# Side-chain edits to a minibinder against a YdhG-like protein

The target was the YdhG-like domain-containing protein from Aliikangiella coralliicola.

Target sequence: MSGSTKIDEFLEDIQFQSSEKFEILKSVRKIFNDVNPQLDEEIKYGGLVFNLSNTLTGGVFVYAQHISIEFSFGAELADPDKILEGKGKKRRHIKIRQIQDIQEKKVKGFVASAMNEHKE

Starting binder sequence: MELTEREEIEEALEILREQRRKARKAIQRIGEKSPLGKILKAIFKFLMSEYNDLKEEYYPPDSEPEWDEVEQ

This is the structural model for those sequences.
Amino acid sequence: MSGSTKIDEFLEDIQFQSSEKFEILKSVRKIFNDVNPQLDEEIKYGGLVFNLSNTLTGGVFVYAQHISIEFSFGAELADPDKILEGKGKKRRHIKIRQIQDIQEKKVKGFVASAMNEHKE
Amino acid sequence: MELTEREEIEEALEILREQRRKARKAIQRIGEKSPLGKILKAIFKFLMSEYNDLKEEYYPPDSEPEWDEVEQ
């Protein structure tokens, strides 16, 4: 029951259900890990979450109609085009419905801002 | 010690994930197109739906509850 095994099984369930959602999930996961290889991955709250320095900072959640990319401190991210959604105190998200949304909604930029290798 | 509502929800998600994994592996062994495979596929779809419903009910993207702090 390692976190790696649980993550693999989670991905296999998504792949079995929908190849399109699997490709989106895989692409977003790669963006997070490419931006910061020090992130710790786990399955929590029903999705794939990314811990930065023991703080849950981001996540990818698969829903019936979309995939939600979540940022724990999304309210602190620069968002001049008002792409981020959410009503939480700090948490914001991006809804991905197709693979093209990843680039069109600037996911890599938000992930880089949220998961940068710090400054303090 | 009281099991918090959050801990109960996480346990339920884990149970659903384990059950859907078992259904998936059984389908992969038996084949999706067999009569038994079709029944198991319906079960897998139901478990995925229940997993998503539970997640949407308690962890919707637009609202609380707030994620726990790991170091806390």

However plausible they look, the structures and binding effects described here were all computed, not measured.

Round 1. When it came to Lys55Ile, predicted binding got much better. On the binder's second helix, the lysine had lain against target Gly46 and Tyr63 and hydrogen-bonded to the backbone of Gly46 and Val62. Isoleucine kept only the packing, and binder Pro61 and Asp62 lost their hydrogen bonds to target His93. A nonpolar side chain probably suited this patch because burying a charge is costly. This design became the running best.

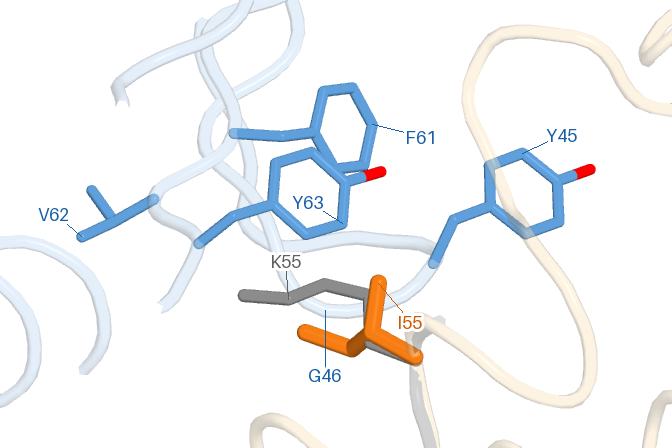
Lys55Ile, with the old side chain in gray, the new one in orange, and target Tyr45, Gly46, Phe61, Val62 and Tyr63 in blue. Throughout, dashed lines are the polar contacts of just the one model drawn; the text counts only contacts that most of the models share.

Round 2. The Arg24Gln variant was predicted to be strongly affinity-lowering. From the first helix, the arginine had formed salt bridges with target Glu9, Glu12 and Asp13 and leaned on Phe16. With glutamine, the binder could not be placed reliably, which suggested that this acidic patch needed a long, positively charged partner. Arg24 stayed.

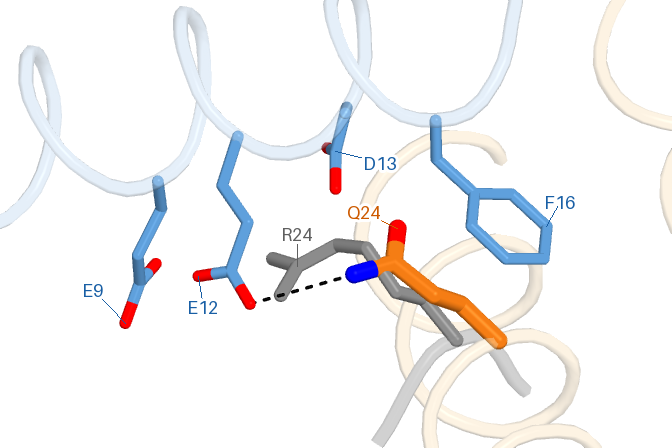
Arg24Gln beside target Glu9, Glu12, Asp13 and Phe16.

Round 3. Once Arg6Ile, Arg21Ser and Met48Val were introduced, the design became a tighter binder in the model. On the first helix, Ile6 gave up the arginine's hydrogen bond to target Tyr45 and only grazed it, while Ser21 traded contact with target Glu9 for a hydrogen bond to Asp13. On the second helix, Val48 still met target Gln17 but no longer reached Asp13. No single edit could be credited, and all three were carried forward.

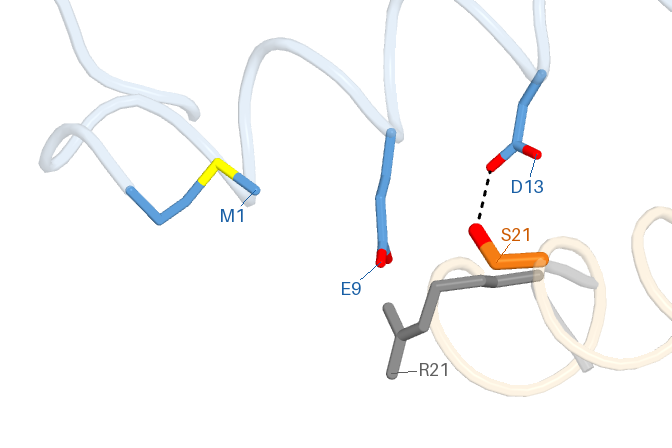
Arg21Ser with target Met1, Glu9 and Asp13.

Round 4. Glu32Ser, Tyr51Asn and Glu66Asp were evaluated together, and the result was a far looser predicted binder than the running best. On the second helix, Tyr51 had rested on target Gly46 and hydrogen-bonded to its backbone, whereas asparagine made no lasting contact. In the binder's loops, Ser32 lost a marginal touch on target Phe16, and Asp66 gained hydrogen bonds to the backbone of target Lys89, Lys90 and Arg91. Losing the tyrosine seemed the likeliest cause, and the set was dropped.

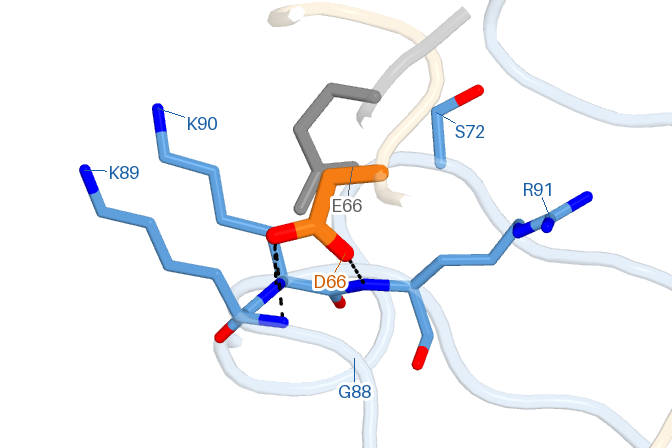
Glu66Asp near target Ser72, Gly88, Lys89, Lys90 and Arg91.

Round 5. With Asn52Gln, the binder was predicted to hold the target about as firmly. The asparagine, on the second helix, had only brushed target Val62 and Ala64, and the longer glutamine settled against Tyr63 and Ala64. The added contact brought no evident benefit, and the edit was not kept.

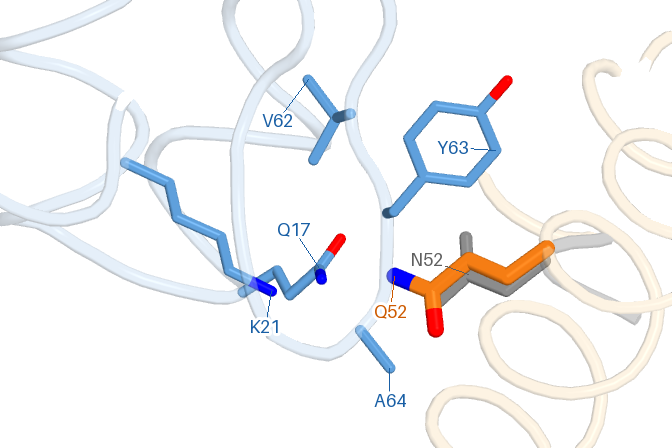
Asn52Gln among target Gln17, Lys21, Val62, Tyr63 and Ala64.

Round 6. For Arg17Asn, Ile55Asn and Glu56Leu, computed binding deteriorated sharply relative to the running best. Binder Arg17 had lain against target Ile43, Ile55 against target Gly46 and Tyr63, and Glu56 against that same tyrosine. The variant gave no trustworthy bound structure and was discarded. A polar residue at position 55 may have undone the gain of round 1, although the other edits could have contributed.

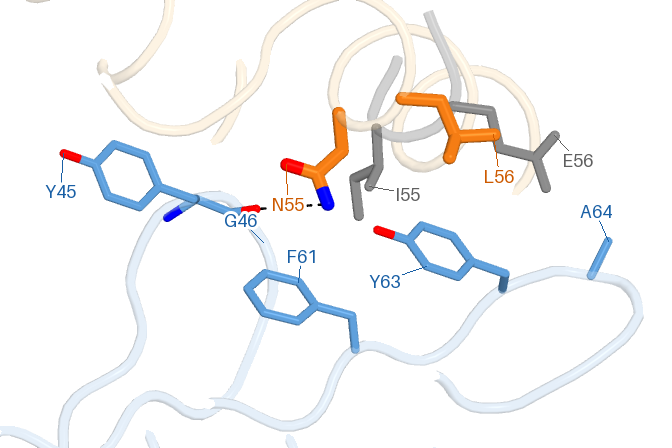
Ile55Asn and Glu56Leu with target Tyr45, Gly46, Phe61, Tyr63 and Ala64.

Round 7. As for Glu66Asp alone, predicted binding stayed about where it was. The loop glutamate had had no stable partner, and aspartate only skimmed target Lys89, Lys90 and Arg91. The edit was not kept, but it suggested that the loss in round 4 came from the other changes, most plausibly Tyr51Asn.

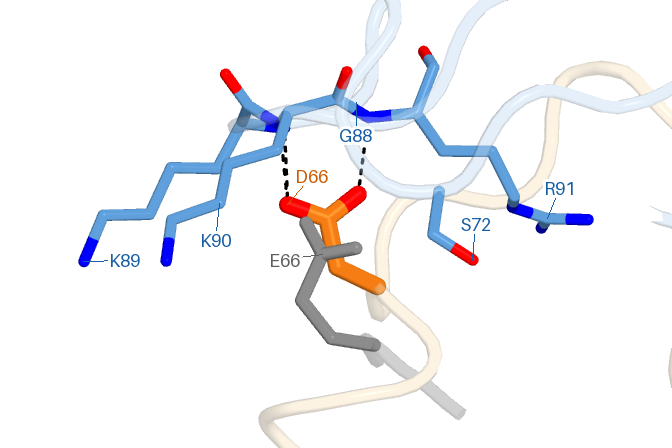
Glu66Asp alongside target Ser72 and Gly88 through Arg91.

Round 8. The Pro61Ser variant was predicted to be roughly affinity-preserving. In the loop after the second helix, proline had sat against target Tyr63 and His93. Serine kept the His93 contact and hydrogen-bonded to target Tyr63, Ser68 and Glu70, while binder Ser63 lost its backbone bond to target Arg91. Gains and losses may have cancelled, and proline was retained.

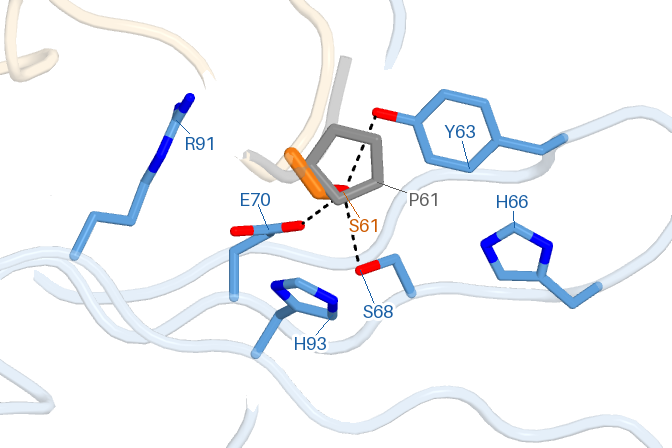
Pro61Ser with target Tyr63, Ser68, Glu70, Arg91 and His93.

Round 9. Once Val48Leu was introduced, the design became a weaker binder in the model. Both side chains touched target Gln17, so the contacts did not explain the loss. Perhaps the extra bulk fitted poorly there. Valine stayed.

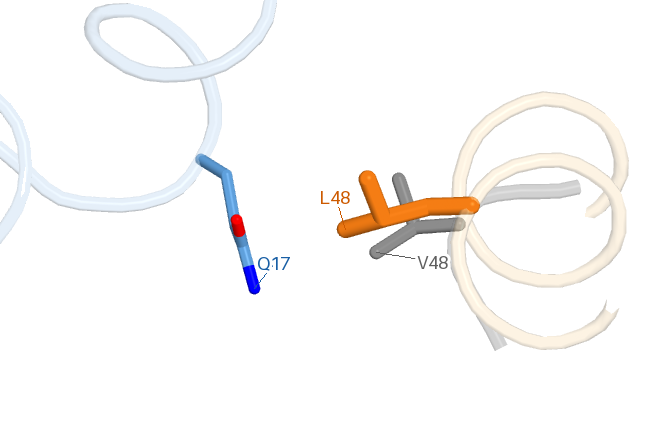
Val48Leu next to target Gln17.

Round 10. Glu10Leu was evaluated next, and it gave a looser predicted binder than the running best. On the first helix, leucine still lay against target Tyr45 but could not make the glutamate's hydrogen bond to its backbone. That bond probably mattered, since even a new salt bridge from binder Arg17 to target Glu9, among other shifts, did not compensate. The edit was dropped.

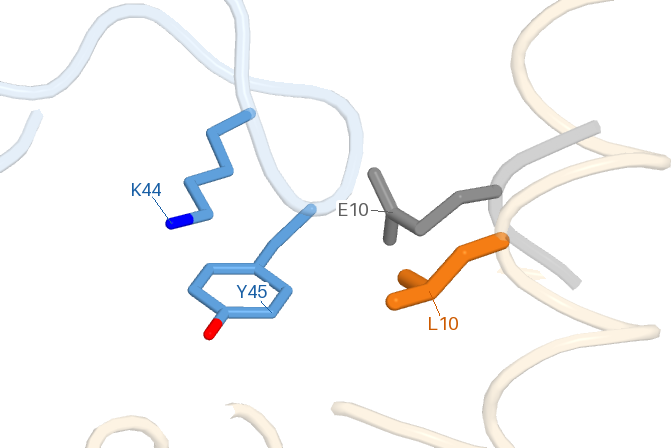
Glu10Leu beside target Lys44 and Tyr45.

Round 11. With Glu7Lys, the modelled binder held the target about as firmly as before. Neither residue at this first-helix position made sustained contact with the target, which probably explained why reversing the charge mattered so little. The running best was unchanged.

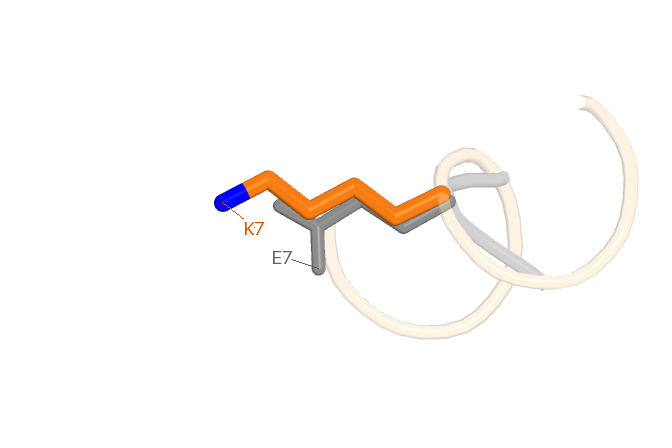
Glu7Lys, with no target residue near enough to be drawn.

Round 12. For Glu71Tyr, predicted binding persisted essentially unchanged relative to the running best. The glutamate, on the third helix, had scarcely reached target Leu56. Tyrosine spread over target Lys44, Tyr45 and Leu56 and hydrogen-bonded to Lys44. Ordering a residue so near the chain's end may have cost as much as it gained, and the edit was not adopted.

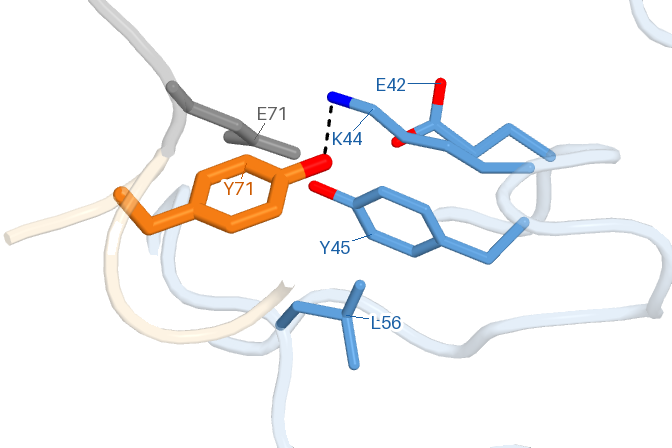
Glu71Tyr with target Glu42, Lys44, Tyr45 and Leu56.

Round 13. When it came to Val48Ile, Tyr59Arg and Glu66Asp, predicted binding got worse. Binder Ile48 still met target Gln17, and Asp66 bonded to the backbone of target Arg91. In the binder's loop, Tyr59 had rested on target Tyr45 and made a backbone hydrogen bond to target Tyr63. Arginine lost both, forming a salt bridge with target Glu70 but approaching the like charge of Arg91. Binder Trp67 also lost contact with target Tyr45. Repulsion and lost aromatic packing were plausible causes, as was added bulk at position 48. None of the edits was kept.

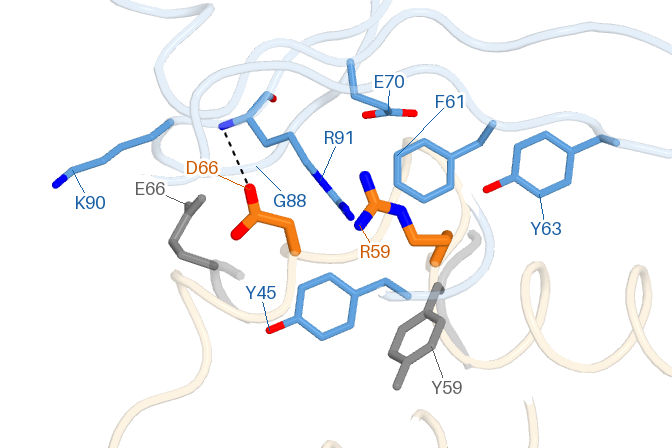
Tyr59Arg and Glu66Asp among target Tyr45, Phe61, Tyr63, Glu70 and Arg91.

Round 14. The Val48Ala variant was computed to be broadly affinity-preserving. Even alanine reached target Gln17, and binder Glu56 gained a hydrogen bond to the backbone of target Ala64. Taken with the leucine result, this suggested that a small side chain was enough here. The running best kept valine.

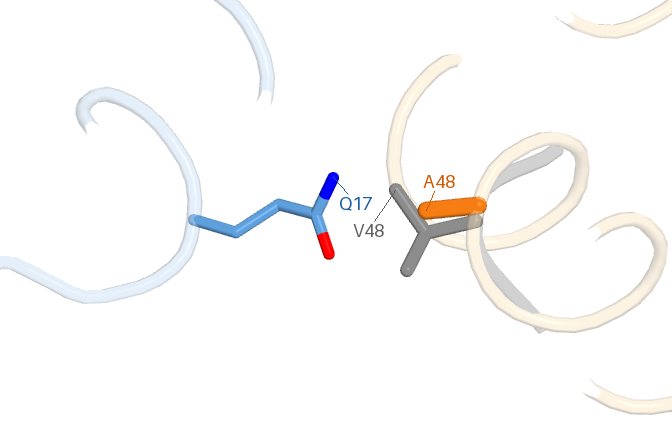
Val48Ala next to target Gln17.

Round 15. Once Glu64Gly was introduced, the design became a tighter predicted binder. The loop glutamate had lain against target Gly88, whereas glycine only grazed Arg91. Around it, the binder's backbone gained hydrogen bonds from Tyr59 to target Arg91 and from Asp62 to the backbone of target Lys87, while Ser63 lost its bond to Arg91. Binder Leu13 also came against target Tyr45. Glycine's flexibility may have let the loop seat better, and the edit was carried forward.

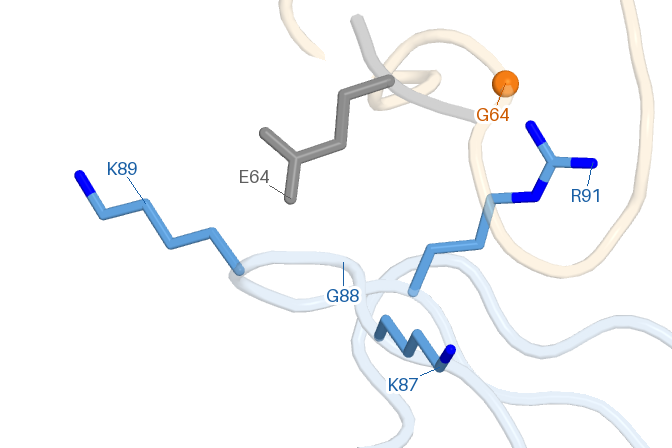
Glu64Gly near target Lys87, Gly88, Lys89 and Arg91.

Round 16. Pro61Tyr was evaluated, and the result was a looser predicted binder than the running best. Tyrosine kept the proline's contacts with target Tyr63 and His93, reached Lys95 and hydrogen-bonded to His66. However, binder Tyr59 and Asp62 lost their backbone bonds to the target, so the large ring probably displaced the loop. Proline stayed.

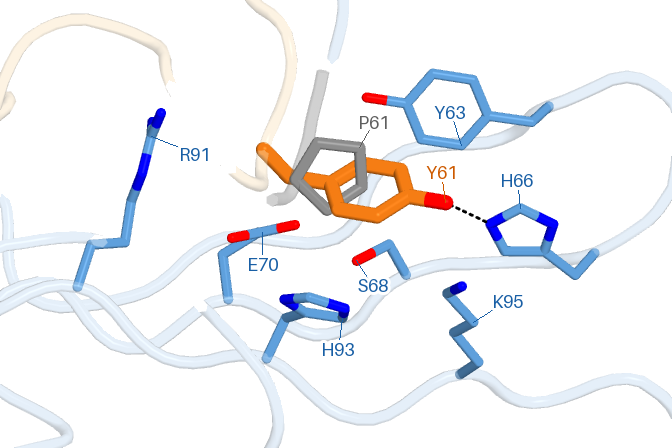
Pro61Tyr with target Tyr63, His66, His93 and Lys95.

The best design overall came from round 15 and carried Arg6Ile, Arg21Ser, Met48Val, Lys55Ile and Glu64Gly. It was predicted to bind far better than the starting design, and its interface was modelled with confidence.

Final binder sequence: MELTEIEEIEEALEILREQRSKARKAIQRIGEKSPLGKILKAIFKFLVSEYNDLIEEYYPPDSGPEWDEVEQ

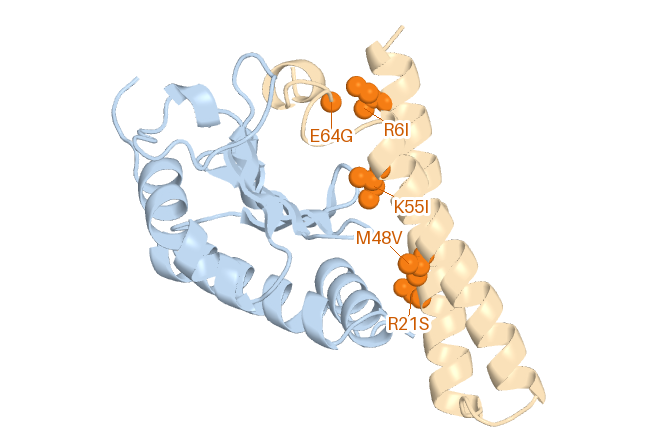
The final complex, with the target in pale blue, the binder in pale orange and the side chains that differ from the start as orange spheres.

Against this target, the predictions most clearly favored a nonpolar side chain at binder position 55, over target Gly46 and Tyr63, and arginine at position 24, facing target Glu12 and Asp13. They also favored glutamate at position 10, bonded to the backbone of target Tyr45. The binder's tyrosines at 51 and 59 appeared worth keeping, although each was changed only alongside other edits. Binder Trp67 lay across target Tyr45, Leu56 and Phe61 but was never tested.

Elsewhere in the binder, the predictions favored valine or alanine at position 48, proline or serine at 61, and glycine at 64, in a loop that met the target largely through its backbone. They argued against neutralizing Arg24, making position 10 nonpolar, or adding bulk at 48 or 61. Extra side-chain contacts at 52 and 71 brought no clear predicted gain.